The binder covered a mostly helical, strongly basic surface of an RloB-like protein, where a row of arginines and lysines ran along one helix, with a loop at one end and a second helix alongside. All structures and outcomes described here were computed, and none was tested by experiment.

Target sequence: MANRGKSERSRREQRREEKPVILIICEGETEELYFADVKRRLRANWIEVRNPHRCDPKGLVSAARRERRALTKKGLRVEPWVVFDAESSEVQDSRGYEEAIAHALKENIGVANSSPCFEYWVLLHYAPGIMVGEPKDAERELKKPGRIPGFKKPDLPHDALWTAYLSGEPSQAARSRREAIVSNGEKPRLGRPVTYVDALVDKLASIGGMR

Starting minibinder, 74 residues: SDDEVADAILDYLDDLVYAGSNVITEENEEALREIIEEYGYDSDEVLELIKENFDEATEEELQEMLEDILEEQR

Co-folded model of the target and the binder:
Amino acid sequence: MANRGKSERSRREQRREEKPVILIICEGETEELYFADVKRRLRANWIEVRNPHRCDPKGLVSAARRERRALTKKGLRVEPWVVFDAESSEVQDSRGYEEAIAHALKENIGVANSSPCFEYWVLLHYAPGIMVGEPKDAERELKKPGRIPGFKKPDLPHDALWTAYLSGEPSQAARSRREAIVSNGEKPRLGRPVTYVDALVDKLASIGGMR
Amino acid sequence: SDDEVADAILDYLDDLVYAGSNVITEENEEALREIIEEYGYDSDEVLELIKENFDEATEEELQEMLEDILEEQR
């Protein structure tokens, strides 16, 4: 009878050293379906995608904190991310968009914010240099020929988007836009347009062994 | 249990953060005292820890501090 087991303390430490669950909390169904598809392509049981429904950006940050607490009590390491939009320039402040970004960053929660909206990230897969300022403009651009003429939320051409994503061009476009904002002396988190969805997808692809 | 009271405390504090608060008022103290004492714990030391750390600690840091102090009371 060889004791190859670990003490109770050692088993807790081993669980803490296991790879983290990446918890993705989405504001909308379009984002939820997008990341569910990424999870499927990566065959990643280490990705959890959530949509708490009827939450503003600060509510998503609250949900992330609560779910991290619950999973940590079960012995899991959790890396939470929130995915939300600025929306139109008229409503950005009343949504608490900037405050939610600050709250999340203080709490070490990843932020995949998009301005004006998630569809700007989608649009970068077709038009890497595009400049749009409002959600309706991003949707209008997506509906153009050669892109997604039948575009209707929450439906996305997931195969085509994944193929384009793997080229690296959409992520490079997102990074280049942030660099341009910095070069103009502005803060990229509050840029318009801007997205940080590339940072999250790149992280997932890297963990999943595709980048 | 100390896990349950820590959760109740953190849920209350999360509501304050959502509302934009960065300080613990007398009203907040009374509510927190009721939460803590409903679970059978001594509230004085726990409240001082909360007041000292609410503004600057991350939730994870505060959670660890709360669990430690509550465990010491068992």

The binder's first helix lay along that row. Its D7, D11 and D14 formed salt bridges with target R65, R66, R69 and K73, while L10 rested on target R69, V17 on target H103, and Y18 on target D56, K58 and G59. From the fourth helix, E59 and E60 also reached the arginines. This design was the first baseline, and a candidate replaced the baseline only by improving on it.

The first candidate was D14→K/E56→R. D14 had hydrogen-bonded to target S62 and paired with R65 and R66, while E56, in the third helix, only grazed target K106. One would expect this variant to bind far more weakly than the baseline. It had no reliable placement, probably because reversing these charges set positive side chains against a positive surface.

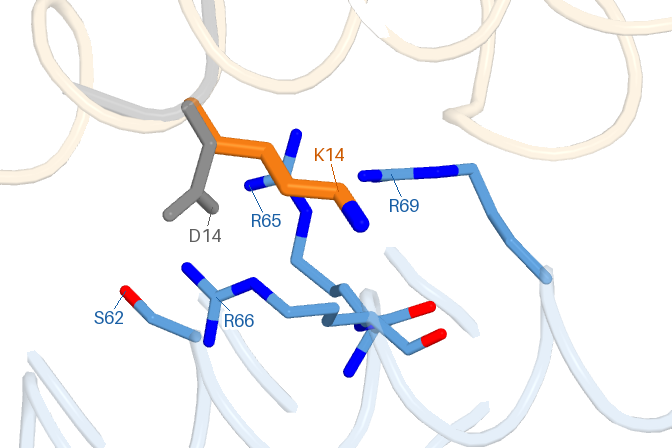
D14→K overlaid on the baseline pose, with the old side chain gray, the new one orange, and target S62, R65, R66 and R69 blue. The close-ups each come from a single predicted structure, whose polar contacts are dashed; only those that persist from model to model count as bonds in the text.

D7→W/L10→Y put aromatic rings on the first helix, where D7 had paired with target R69 and K73 and L10 had leaned on R69. The mutations were predicted to leave the binder much less able to bind. No dependable complex emerged; lost charge pairing and crowding around R69 were both plausible causes.

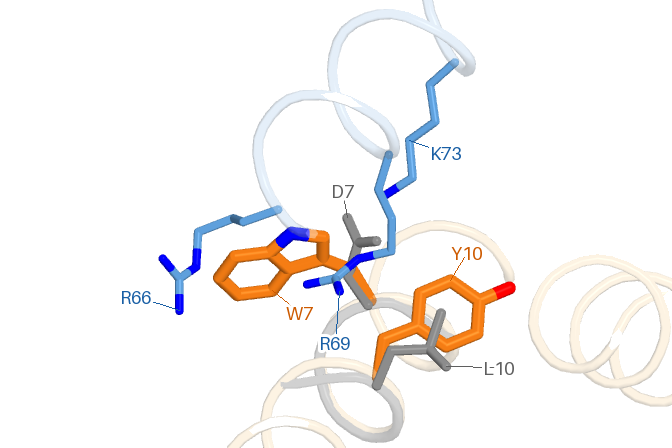
D7→W/L10→Y overlaid on the baseline pose beside target R66, R69 and K73.

D3→Q/F54→A changed residues at the margins, D3 having brushed target K73 and F54 target K106. For predicted binding, the pair was very harmful. The binder's position became uncertain, which such faint contacts did not explain. F54 may have supported the binder's own fold from the third helix.

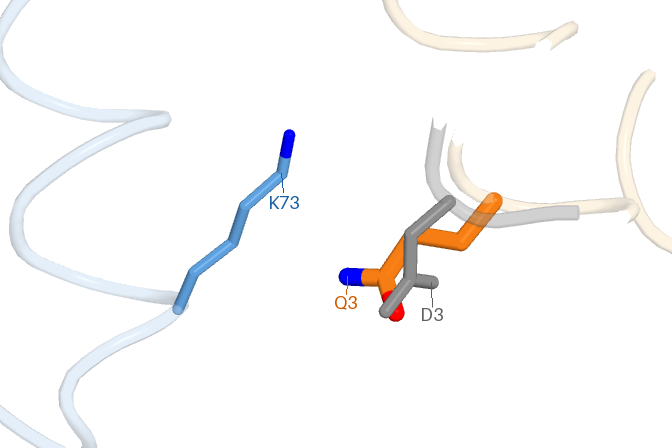
D3→Q near target K73.

E60→Q/Q63→D moved a negative charge along the fourth helix. E60 had lain against target R68 in a salt bridge, and Q63 had just reached target R69. One would expect this variant to bind more tightly, and it became the baseline. Q60 still rested on R68 without the salt bridge, while D63 skimmed target R69 and K73. The charge may have been better placed near those residues, though the contacts offered no clear explanation.

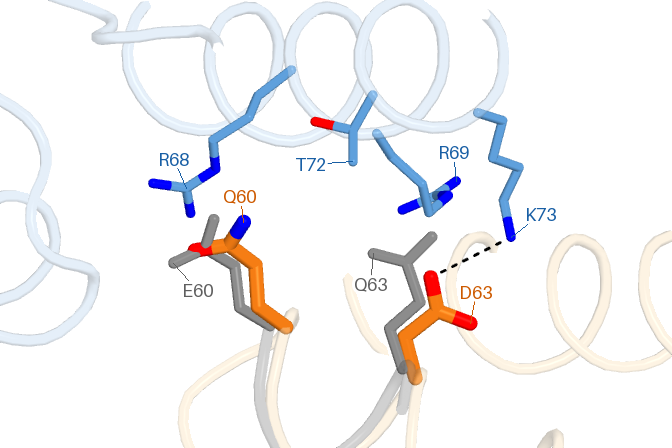
E60→Q/Q63→D with target R68, R69, T72 and K73.

Next came D3→Y/Y18→L. D3 had lightly touched target R4 and K73. Y18 had covered target D56, K58 and G59, with a hydrogen bond to D56 and a backbone hydrogen bond to K58. The variant was predicted to be less able to bind and was set aside. Y3 remained peripheral, and L18 kept only the packing on K58, suggesting that leucine could not replace the broad ring and its hydroxyl.

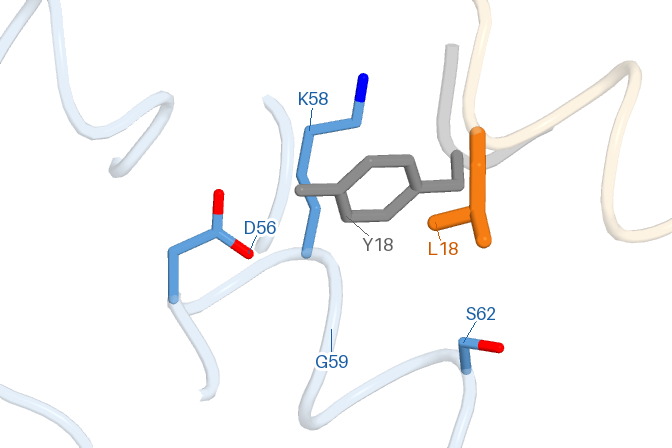
Y18→L with target D56, K58, G59 and S62.

L10→F/Y18→E enlarged the residue lying on target R69 and put an acid in place of the tyrosine bonded to target D56. For modelled binding, the combination was harmful. F10 still lay on R69. E18 kept the backbone bond to K58 and engaged target R54 and S62, but sat close to the like charge of D56. Elsewhere, binder D3 gained packing on K73 and D14 a salt bridge to R69, while D14 lost its hydrogen bond to S62 and E59 its salt bridge to R65. Repulsion and the missing ring may have outweighed the gains.

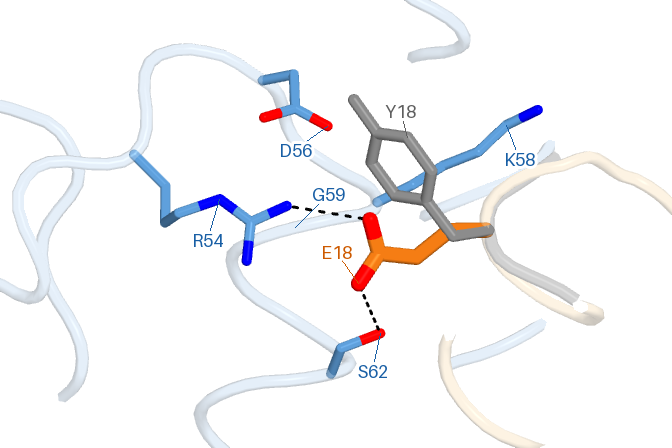
Y18→E among target R54, D56, K58, G59 and S62.

D14→A/Y18→H removed the carboxylate that held target S62, R65 and R66 and shrank the ring over target D56, K58 and G59. One would expect weaker binding than with the baseline. A14 hardly reached R65, and H18 retained its packing and backbone bond with K58 but lost D56 and G59. Either loss could have accounted for the result.

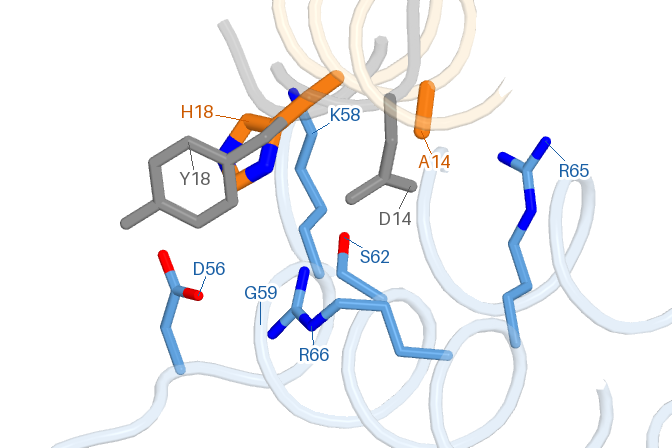
D14→A/Y18→H with target D56, K58, G59, S62, R65 and R66.

L10→Q/Y18→W made the side chain on target R69 polar and enlarged the ring beside target D56 and K58. These mutations were predicted to leave the binder far less able to bind. Its placement was too uncertain to assign contacts. Tryptophan lacked the tyrosine hydroxyl, and glutamine may have packed less well along the arginine, but their effects could not be separated.

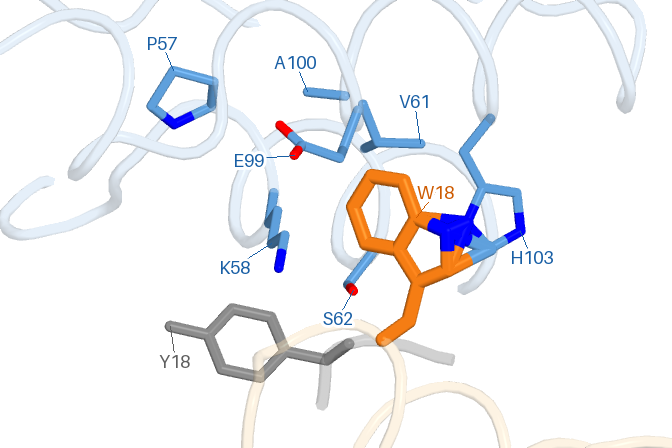
Y18→W with target P57, K58, V61, S62, E99, A100 and H103.

D3→S/E59→L altered the light contact with target R4 and K73 together with a fourth-helix glutamate. E59 had packed against target R65 and R69, formed salt bridges with both, and made a backbone hydrogen bond to target E107. For predicted binding, the change was severely harmful. No convincing bound arrangement remained, most likely because leucine could not balance the charge of the arginines, although D3→S may have contributed.

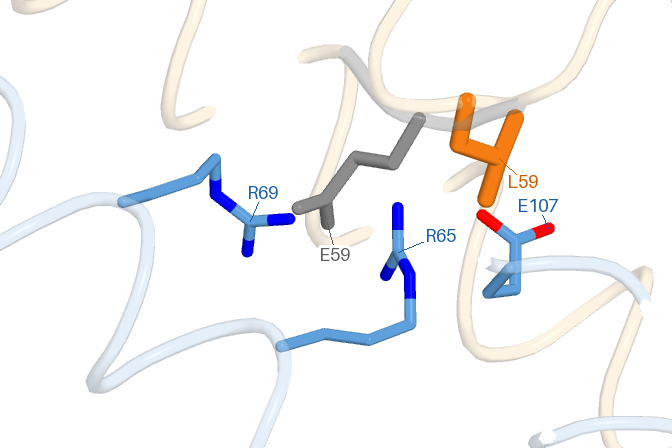
E59→L with target R65, R69 and E107.

D7→S/Y18→R replaced the aspartate paired with target R69 and K73 and the tyrosine lying over target D56, K58 and G59. One would expect this variant to bind much more weakly. S7 scarcely met R69, and R18 only skirted the tyrosine's site and target S62. The first helix appeared to loosen at both positions, and the added positive charge probably suited the neighborhood of K58 poorly.

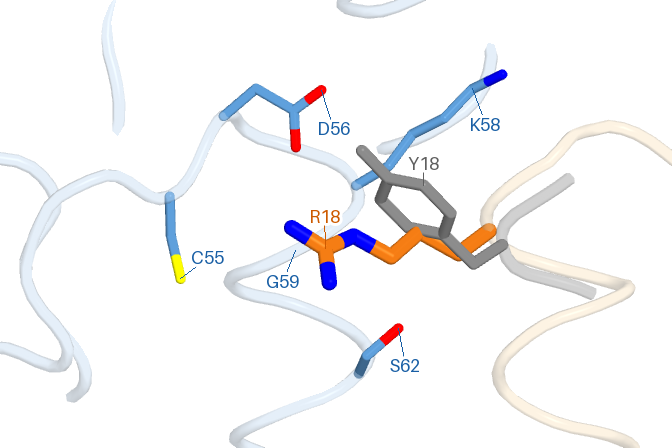
Y18→R with target C55, D56, K58, G59 and S62.

L10→D/F54→E exchanged hydrophobic residues for acids, L10 having rested on target R69 and F54 having grazed target K106. The binder was predicted to be left far less able to bind. It found no settled position despite the added charge complementarity. Nonpolar packing at these sites, against the target or within the binder, may have mattered more than charge.

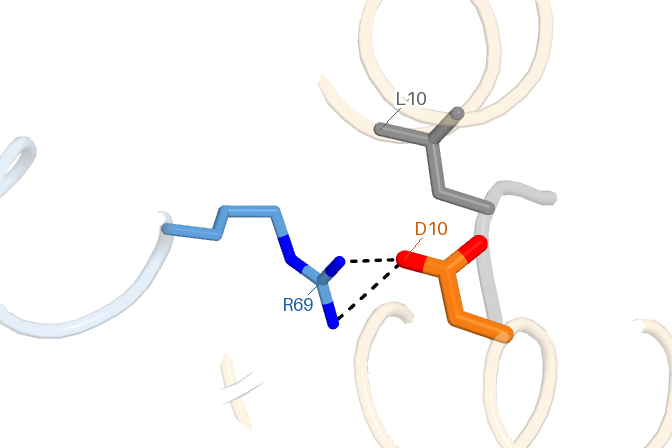
L10→D beside target R69.

V17→W/G20→N changed the end of the first helix and the following loop. In the baseline, V17 had packed against target R65 and H103, and G20 had only brushed target E99. For computed binding, the pair was highly beneficial, and it was carried forward in the new baseline. W17 lay against target K58, V61 and H103 and made a backbone hydrogen bond to K58, to which N20 also hydrogen-bonded. Along the helix, D11 gained packing and a backbone bond with target R66, and D14 gained packing on R65. The indole plausibly filled a patch too broad for valine while asparagine secured its edge, though neither mutation was tried alone.

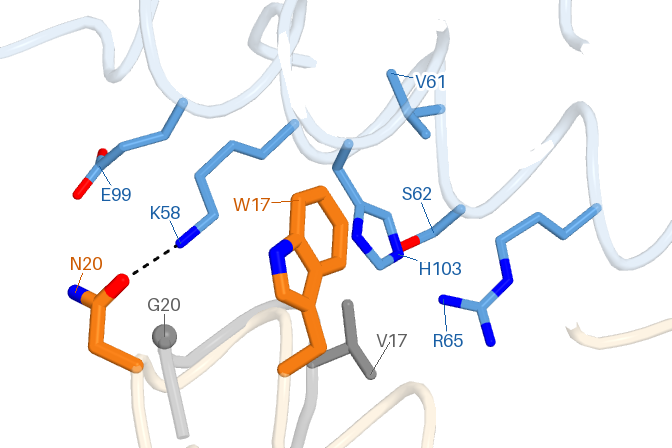
V17→W/G20→N with target K58, V61, S62, R65, E99 and H103.

W17→H/N20→S put smaller side chains at the same positions, where both residues had held target K58 and W17 had also covered V61 and H103. One would expect this variant to bind far more weakly than the new baseline. H17 rested on target R65 instead, and S20 hydrogen-bonded to target E99. Binder D14 shifted its packing from R65 to R66, and D11 ceased to pack on R66. The new contacts apparently could not make up for releasing the patch around K58.

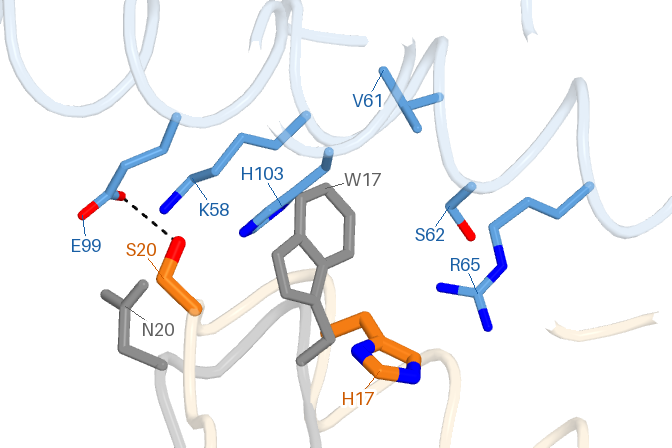
W17→H/N20→S with target K58, V61, S62, R65, E99 and H103.

D14→T/E64→Y removed acids from separate helices. D14 had engaged target S62, R65 and R66, and E64, in the fourth helix, had lain against target R12 in a salt bridge. For predicted binding, this was very harmful. T14 still touched S62 and R65 but made neither the hydrogen bond nor the salt bridges, Y64 found no lasting partner, and W17 lost its backbone bond to target K58. Packing alone seemed a poor substitute for charge pairing.

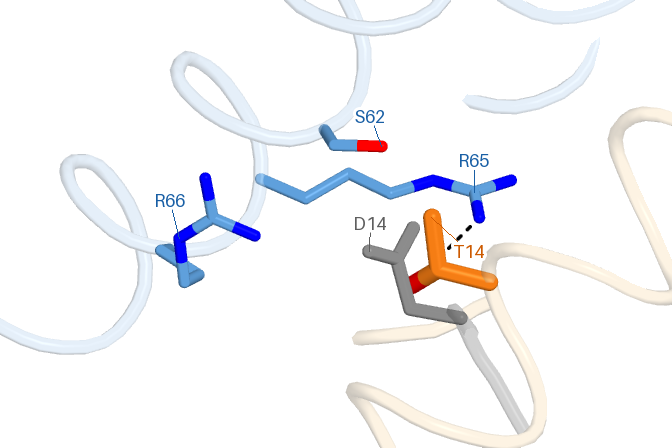
D14→T with target S62, R65 and R66.

E59→Q/E64→Q turned the glutamates paired with target R65 and R69, and with target R12, into amides. The variant was predicted to be much less able to bind, and it could not be placed reliably. Because glutamine nearly preserved size and shape, the result pointed to the lost charge, without showing which position mattered more.

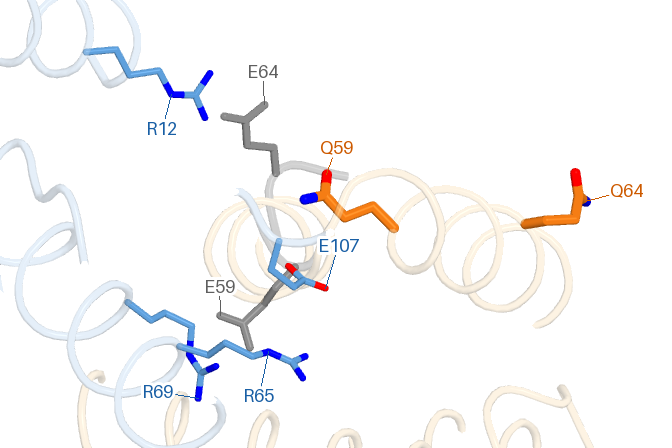
E59→Q/E64→Q overlaid on the baseline pose with target R12, R65, R69 and E107.

E56→Y/E59→V replaced one glutamate that had just reached target K106 and another that had contacted target R65, R69 and E107. For modelled binding, the pair was strongly harmful. No well-defined complex resulted. As with leucine and glutamine at binder position 59, the missing carboxylate was the likeliest cause, although each of those candidates also carried a second mutation.

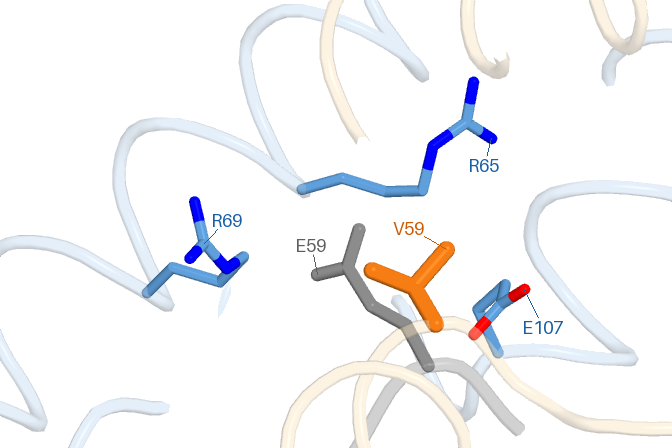
E59→V with target R65, R69 and E107.

The best design overall carried V17→W/G20→N/E60→Q/Q63→D. It was predicted to bind far better than the starting design, and its interface was modelled with confidence.

Final sequence: SDDEVADAILDYLDDLWYANSNVITEENEEALREIIEEYGYDSDEVLELIKENFDEATEQELDEMLEDILEEQR

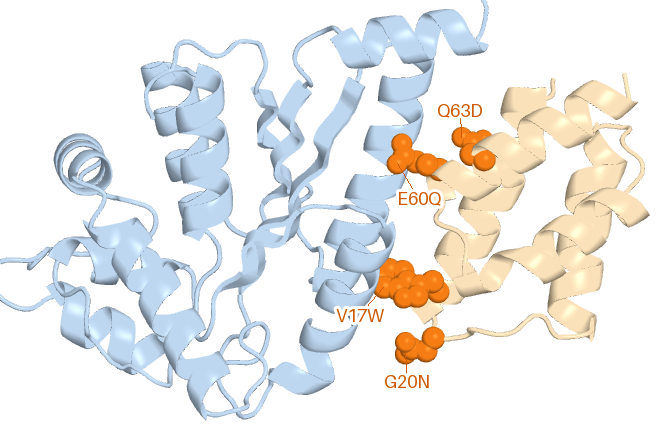
The final complex, with the target pale blue, the binder pale orange, and the side chains of V17→W/G20→N/E60→Q/Q63→D as orange spheres.

Taken together, the predictions favored acids facing the target's basic row and aromatic rings at its end. The acids were binder D7, D11, D14 and D15, spread across target R65, R66, R69 and K73, with E59 against R65 and R69 and E64 against R12. The preferred rings were tryptophan at binder position 17, over target K58, V61 and H103, and tyrosine at 18, hydrogen-bonded to target D56, accompanied by asparagine at 20 for K58. Binder position 60 did not need a charge, at least with aspartate at 63.

Since mutations always came in pairs, lessons about single positions remained inferences. The predictions disfavored neutralizing or reversing the acids at binder positions 7, 14, 59 and 64, replacing Y18, and shrinking W17 and N20 together. They also favored leaving binder L10 and F54 in place, since trading them for acids fared badly even against so positive a surface.